Antibody substitutions against a LysR-type helix-turn-helix protein

The surface covered by the binder in this study is a mostly helical patch, together with an adjoining loop and the amino terminus, on an HTH lysR-type domain-containing protein from Lactobacillus. The patch mixes polar, hydrophobic and positively charged side chains. The binder was an antibody Fv, made of heavy and light variable domains whose complementarity-determining regions (CDRs) supply the binding loops. Every structure and every effect on binding described here was computed, and none was measured.

Target sequence: MNDPDIMLNYLETLLKESNFTRAAEHLYISQPYLTQLIKRVEKKLGTTIINRDKVPFTLTESGQIYYQYLEC

Starting Fv: VH: QVQLQESGPGLVAPSQSLSITCTVSGFSLTEYDVNWVRQPPGKGLEWLGMIDDGGNTYYNSALKSRLSISKDNSKSQVFLKMNSLHTDDTARYYCARYDVGGLDYWGQGTTLTVSS VL: DIVLTQSPASLSASVGETVTITCRASGNVRGAVAWYQQKQGKSPQLLVYYADDLADGVPSRFSGSGSGTQYSLKINSLQPDDFGSYYCQHSYSDTFTFGGGTKLEIK

Co-folded model of the target and the binder:
Amino acid sequence: MNDPDIMLNYLETLLKESNFTRAAEHLYISQPYLTQLIKRVEKKLGTTIINRDKVPFTLTESGQIYYQYLEC
Amino acid sequence: QVQLQESGPGLVAPSQSLSITCTVSGFSLTEYDVNWVRQPPGKGLEWLGMIDDGGNTYYNSALKSRLSISKDNSKSQVFLKMNSLHTDDTARYYCARYDVGGLDYWGQGTTLTVSS
Amino acid sequence: DIVLTQSPASLSASVGETVTITCRASGNVRGAVAWYQQKQGKSPQLLVYYADDLADGVPSRFSGSGSGTQYSLKINSLQPDDFGSYYCQHSYSDTFTFGGGTKLEIK
């Protein structure tokens, strides 16, 4: 189970870099791990949290709610 | 229904190459990673490598020089190639789907015997 | 590569007992640990993913726990169908290594 502060850092880095490989490099984790962590969150919520169709990546509506949850 | 099925040569001579095909159904290779795992007779599971949904490959460090994983998304097939076979490569070879931190669906495996 | 050390290597227990199998990682895997059951002659089956999430269809008497480098699988009230081999696996780094396995046998 990941610490909310760690999850915030991962999510913020991913949005800033708008690239899974670059974000993983900055976080000193593997790209497969980062990808699957995001997919785990999406599976639990039943919806996507990141719009990946365009650069820069943005949060979906559900992603914004999740982000606010992590800040509390 | 998610299914994976391995197909391989069964028996191969030492120093030759192995080619195994994993045919998948019920999911898209553009959405899920596929892993290769082997199990020598009477022994534990050994991870060989994977190909992710974007086509990036990752390999067991000890075997990396002999392994190649590729896929054809349109045919729903993943391929494992292993060169320079030894008798120690005798094992059951599995492909399995990776999802959300685990290998949730496995093929039944195909046995490879490396013998003169 | 991160190495998983699984213990015990074998375990004998009676139906109705509670057992715990451990998996120690050589580096922090941040909860990215899965557990598998393999019965004789069958493919492995996923039991637990992300340390403590139960896979679909797995009985609630199975549970996973742990963080950092230390992870466990607990089986409450062993049933005859639970005997077999158990493996942990991490998915944190670029290599997804397995533990050495634990053979669970009927006493």
């Amino acid at each position: 189970m990941n610490d909310p502060d760690i999850m915030l850092n991962y999510l913020e880095t991913l949005l800033k870099e708008s690239n899974f490989t670059r974000a993983a490099e900055h976080l000193y984790i593997s790209q497969p791990y980062l990808t699957q962590l995001i997919k785990r969150v999406e599976k639990k919520l039943g919806t996507t949290i990141i719009n990946r169709d365009k650069v820069p990546f943005t949060l979906t509506e559900s992603g914004q709610i999740y982000y606010q949850y992590l800040e509390c | 229904q998610v299914q994976l099925q391995e197909s391989g040569p069964g028996l191969v001579a030492p120093s030759q190459s192995l080619s195994i095909t994993c045919t998948v159904s019920g999911f898209s290779l553009t959405e899920y990673d596929v892993n290769w795992v082997r199990q020598p007779p009477g022994k534990g599971l050994e991870w060989l490598g994977m190909i992710d949904d974007g086509g990036n490959t990752y390999y067991n460090s000890a075997l990396k020089s002999r392994l190649s994983i590729s896929k054809d998304n349109s045919k729903s097939q993943v391929f494992l190639k292993m060169n320079s076979l030894h008798t120690d490569d005798t094992a059951r070879y599995y492909c399995a789907r990776y999802d959300v931190g685990g290998l949730d669906y496995w093929g039944q495996g195909t046995t490879l015997t490396v013998s003169s | 590569d991160i190495v998983l050390t699984q213990s015990p290597a074998s375990l004998s227990a009676s139906v109705g007992e509670t057992v715990t199998i451990t998996c120690r990682a050589s580096g922090n895997v941040r909860g990215a640990v899965a557990w598998y059951q393999q019965k004789q002659g069958k493919s492995p089956q996923l039991l637990v993913y992300y340390a403590d999430d139960l896979a679909d269809g797995v009985p609630s008497r199975f549970s996973g726990s742990g963080s950092g480098t230390q992870y466990s699988l607990k089986i409450n009230s062993l049933q005859p169908d639970d005997f077999g081999s158990y493996y942990c696996q991490h998915s944190y780094s670029d290599t997804f290594t397995f533990g050495g396995g634990t053979k669970l046998e009927i006493k």

Residues are numbered sequentially along each chain, without a standard antibody scheme. Those marked heavy or light belong to the binder, and all others to the target. Each variant was made from the best design so far, called the incumbent, and compared with it. The first incumbent was the starting Fv, which could not be placed on the target with confidence.

1. Light Asp53Leu, in CDR-L2, reduced predicted binding. The substitution exchanged a carboxylate for a hydrophobic branch of similar size. Giving up a negative charge could be costly against a patch rich in lysine and arginine, but neither design had a reliable placement, so no particular contact could be blamed. The starting Fv remained the incumbent.

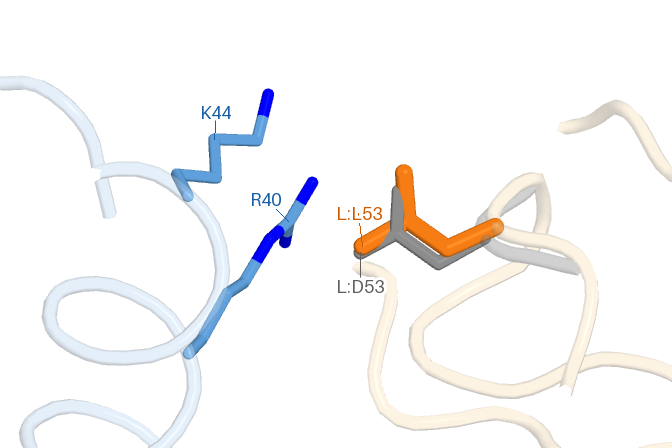
Light Asp53Leu is shown with target Arg40 and Lys44, the old binder laid onto the new pose, with the old side chain in gray, the new one in orange and target residues in blue. Dashes in these pictures mark polar contacts in a single prediction; the discussion ignores those that don't recur across predictions.

2. Light Tyr50Arg, also in CDR-L2, was expected to hurt. An aromatic ring gave way to a long, flexible, positively charged side chain, which might pack less well or be repelled by the basic patch. With the binding geometry still uncertain, both explanations were conjecture. The tyrosine was kept.

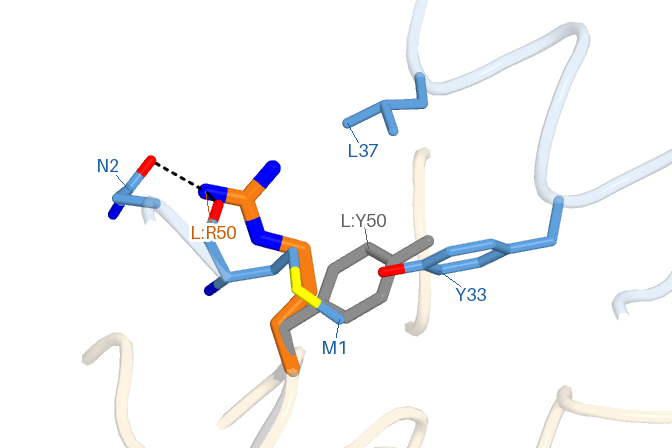
Light Tyr50Arg is shown with target Met1, Asn2, Tyr33 and Leu37, the old binder laid onto the new pose.

3. With heavy Tyr58Phe, in CDR-H2, predicted binding was essentially unchanged. This conservative substitution retained the ring and removed only its hydroxyl. Because neither design docked convincingly, the tie said little about what that hydroxyl might do in a settled interface. The incumbent stayed in place.

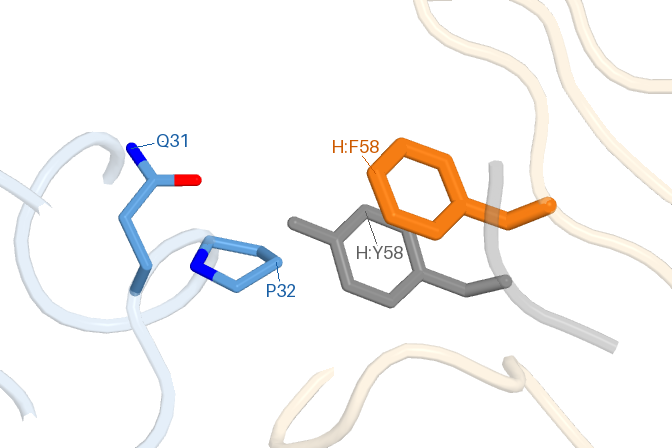
Heavy Tyr58Phe is shown with target Gln31 and Pro32.

4. Light Arg30Tyr, in CDR-L1, lowered predicted binding. It replaced a long cationic side chain with a bulky, neutral aromatic one. The Fv again lacked a dependable position on the target, leaving no contacts to account for the result, and the variant was discarded.

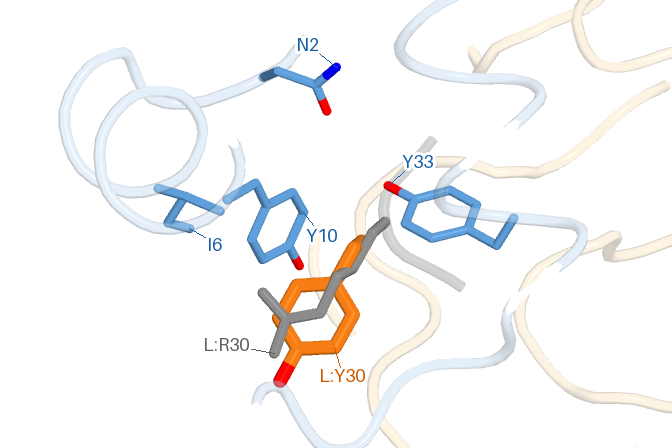
Light Arg30Tyr is shown with target Asn2, Ile6, Tyr10 and Tyr33.

5. Light Arg30Asn, at the same position, improved predicted binding. Where the arginine design had no trustworthy orientation, the variant settled onto the target, with light Asn30 forming hydrogen bonds to Asn2 and Tyr33. Removal of the positive charge was unlikely to be the whole explanation, since tyrosine had removed it too. The site more probably suited a compact amide, which can both donate and accept hydrogen bonds. This variant became the incumbent.

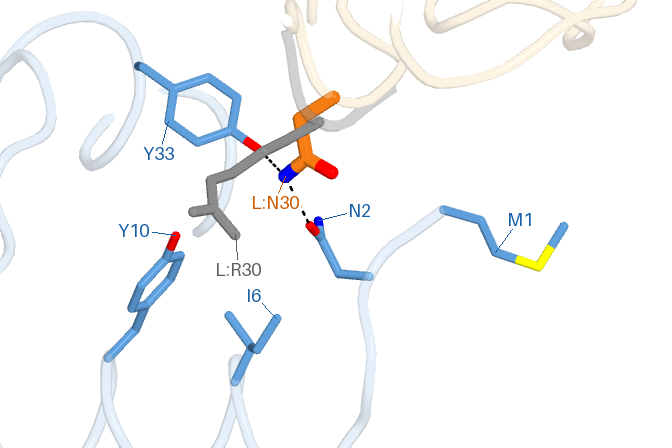
Light Arg30Asn is shown with target Met1, Asn2, Ile6, Tyr10 and Tyr33.

6. Heavy Val100Glu, in CDR-H3, was expected to hurt binding. The valine had packed against Arg40 and Lys43 while its backbone made a hydrogen bond to Gln36. With glutamate, the complex could no longer be modelled with confidence. An acid might seem a natural partner for these basic residues, but arginine and lysine also have long hydrocarbon stems. The valine probably rested on those stems, where a partly buried charge would be unfavorable. It was retained.

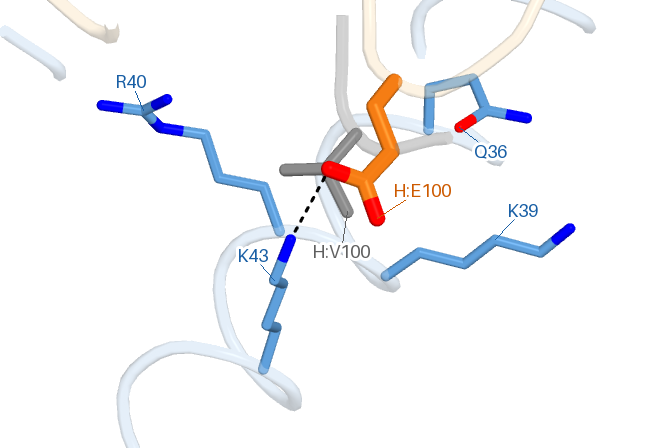
Heavy Val100Glu is shown with target Gln36, Lys39, Arg40 and Lys43.

7. Heavy Asn56Leu, in CDR-H2, left predicted binding about where it was. The asparagine had only grazed Gln31, and the leucine made similarly faint contact with Thr21 and Gln31. Elsewhere, light Asn30 lost its hydrogen bond to Asn2. Heavy position 56 appeared to lie at the rim of the interface, where a hydrophobic side chain had little to bury itself against. The substitution was not carried forward.

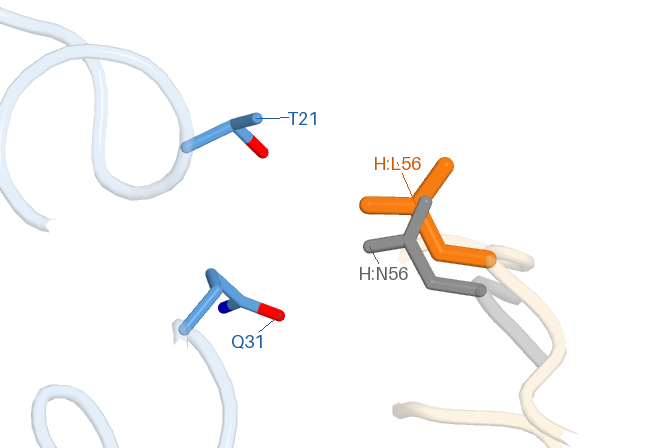
Heavy Asn56Leu is shown with target Thr21 and Gln31.

8. Predicted binding fell with light Asp94Asn, in CDR-L3. The aspartate had merely brushed Ser30, Gln31 and Pro32, yet its neutral counterpart left the placement of the Fv uncertain. Such marginal contacts did not explain the loss. The carboxylate may have supported the shape of its own loop or contributed to longer-range electrostatic attraction. The incumbent kept its aspartate.

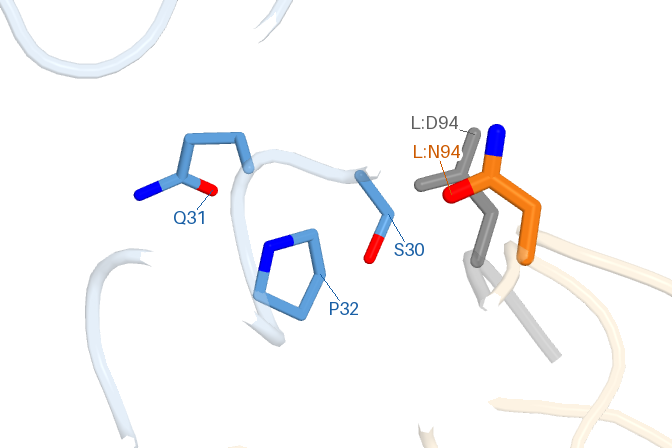
Light Asp94Asn is shown with target Ser30, Gln31 and Pro32.

9. Light Tyr92Lys, also in CDR-L3, reduced predicted binding. The tyrosine had lain against Tyr33 and made a backbone hydrogen bond to Ser30, whereas the lysine variant had no well-defined binding mode. Lysine has the same backbone groups, so the likelier cause was the exchange of a flat packing surface for a flexible, charged chain. The ring may also have held the backbone in position for its hydrogen bond. The variant was set aside.

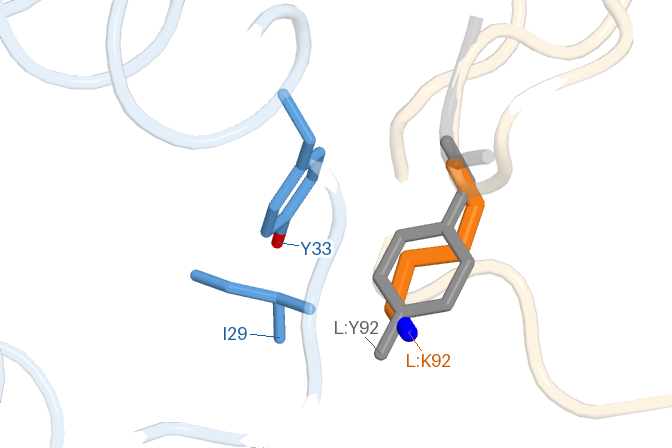
Light Tyr92Lys is shown with target Ile29 and Tyr33.

10. Heavy Tyr98Ala, in CDR-H3, greatly improved predicted binding. The tyrosine had packed against Gln36, while the alanine made no lasting contact with the target. The surrounding interface rearranged. Heavy Val100 gained packing against Lys39 and gave up its backbone hydrogen bond to Gln36. Light Asn30 lost its side-chain hydrogen bonds to Asn2 and Tyr33, and instead packed against Tyr33 and bonded to it through the backbone.

The bulky ring had probably been preventing the two chains from seating well, which illustrates that a residue can touch the target and still be a liability. The variant became the incumbent, carrying light Arg30Asn + heavy Tyr98Ala.

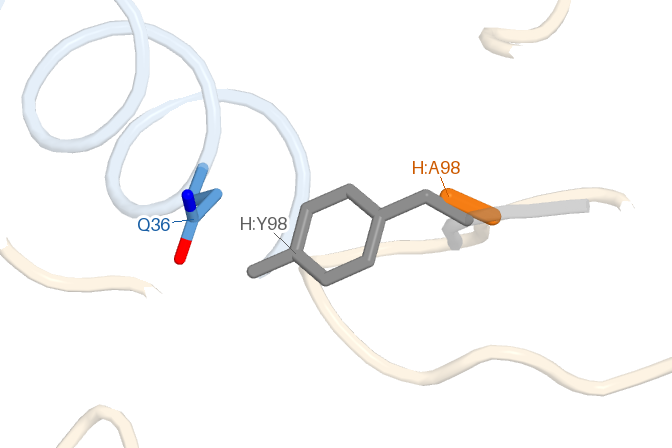
Heavy Tyr98Ala is shown with target Gln36.

11. Light Gly31Asn, in CDR-L1, was expected to help. Glycine and asparagine alike made only glancing contact with Met1, and light Tyr50 lost its hydrogen bond and packing with Tyr33. These changes did not account for the gain. One possibility was that replacing a flexible glycine steadied the loop beside light Asn30. The substitution joined the earlier two in a new incumbent.

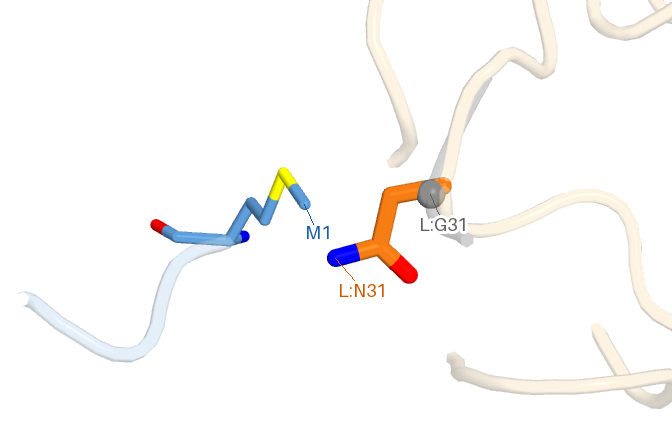
Light Gly31Asn is shown with target Met1.

12. Heavy Gly101Thr, in CDR-H3, sharply reduced predicted binding. The glycine had scarcely reached Gln36. The threonine packed against it, and heavy Val100 gained packing against Lys43, so the added contact was a poor guide to the outcome. A beta-branched side chain may have crowded Gln36 or disfavored a backbone conformation open to glycine. Crowding would agree with the benefit of trimming heavy Tyr98, which had pressed on the same target residue. The glycine was kept.

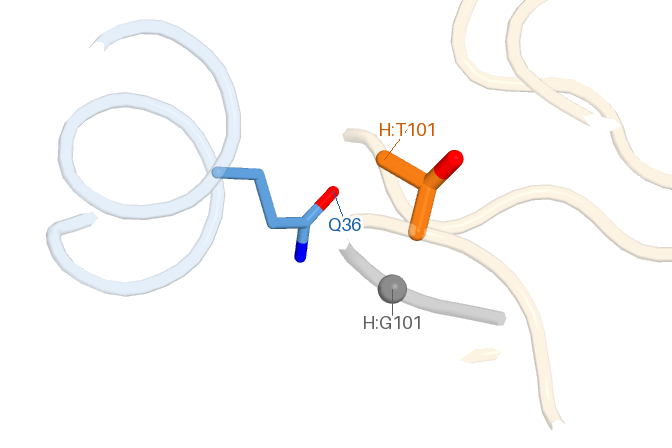
Heavy Gly101Thr is shown with target Gln36.

13. For light Tyr49Asn, in the framework next to CDR-L2, predicted binding declined. The tyrosine had been in slight contact with Lys43, and the asparagine had no persistent partner on the target. Heavy Val100 gained packing against Gln36, but light Asp53 lost its salt bridge to Lys44. The ring therefore seemed to act indirectly, perhaps by supporting the loop that presented the aspartate. The incumbent was unchanged.

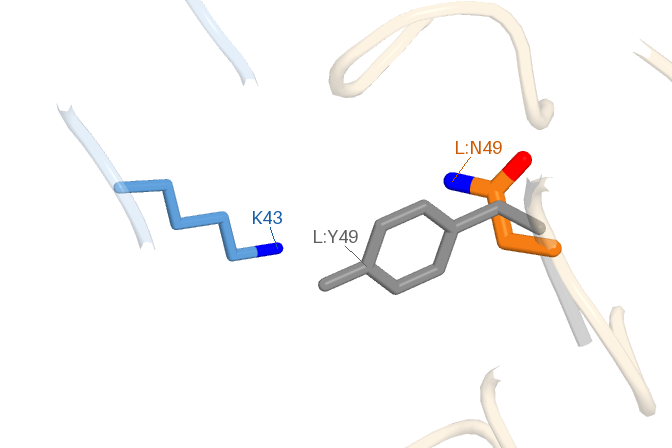
Light Tyr49Asn is shown with target Lys43.

14. Light Asp53Ser, in CDR-L2, was expected to hurt. In the incumbent, the aspartate formed salt bridges with Arg40 and Lys44, whereas the shorter, neutral serine only skimmed Arg40. Leucine had also lowered predicted binding at this position, in the starting Fv. That both a polar and a hydrophobic replacement fared worse pointed to the negative charge as the important property. The aspartate stayed.

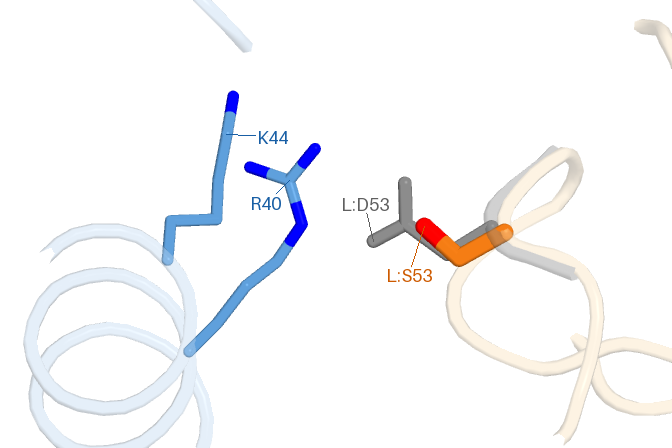
Light Asp53Ser is shown with target Arg40 and Lys44.

15. Heavy Met50Ile, in CDR-H2, weakened predicted binding. The methionine had packed against Pro32, but the isoleucine kept no stable contact with the target. New packing between heavy Val100 and Lys43 evidently did not compensate. Both side chains are hydrophobic, so the difference probably lay in shape: the long, unbranched methionine could reach the proline ring, and the shorter, branched isoleucine could not. The variant was not adopted.

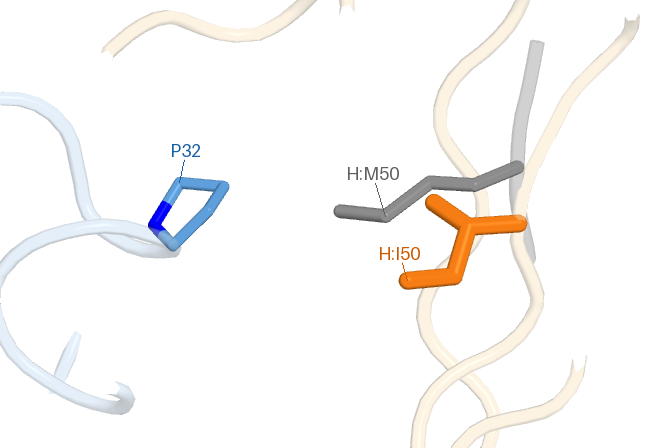
Heavy Met50Ile is shown with target Pro32.

The best design overall was variant 11, which carried light Arg30Asn + light Gly31Asn + heavy Tyr98Ala. Its predicted binding was far better than that of the starting Fv, and its interface was modelled with confidence.

Final Fv: VH: QVQLQESGPGLVAPSQSLSITCTVSGFSLTEYDVNWVRQPPGKGLEWLGMIDDGGNTYYNSALKSRLSISKDNSKSQVFLKMNSLHTDDTARYYCARADVGGLDYWGQGTTLTVSS VL: DIVLTQSPASLSASVGETVTITCRASGNVNNAVAWYQQKQGKSPQLLVYYADDLADGVPSRFSGSGSGTQYSLKINSLQPDDFGSYYCQHSYSDTFTFGGGTKLEIK

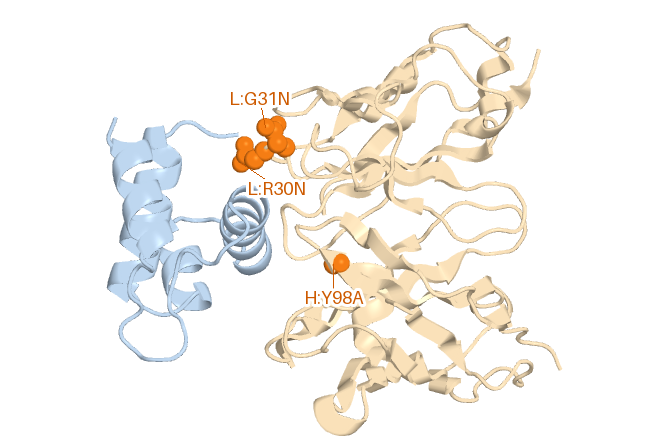
The whole final complex is shown with the target in pale blue, the binder in pale orange and the side chains that differ from the start as orange spheres.

Against this target, the predictions favored close packing around Pro32 and Tyr33. In the final model, heavy Met50, heavy Tyr58 and light Phe96 packed against Pro32, while light Asn30, Ala32 and Tyr92 packed against Tyr33. The variants supported a long hydrophobic side chain at heavy 50, an aromatic ring at light 92 and a compact amide at light 30, with asparagine also preferred to glycine at light 31. Hydrogen bonds linked light Asn30 to Tyr33, light Tyr92 to Ser30, heavy Tyr58 to Gln31 and light Ser91 to Gln36. Light Tyr50 bonded to Asn2 and packed against Leu37 and Arg40.

Along the basic stretch of helix, the models favored acids at the charged tips and a nonpolar side chain against the stems. Light Asp53 paired with Arg40 and Lys44, heavy Asp53 with Lys39, and heavy Asp99 with Lys43, although only the first of these acids was tested by substitution. Heavy Val100 packed against Lys39 and Arg40. Near Gln36, small residues were preferred, with alanine at heavy 98 and glycine at heavy 101.

The predictions argued against bulk at those two CDR-H3 positions, glutamate at heavy 100, positive charge at light 30, 50 or 92, and neutralizing light Asp53 or Asp94. They also favored keeping light Tyr49, despite its slight direct contact with the target.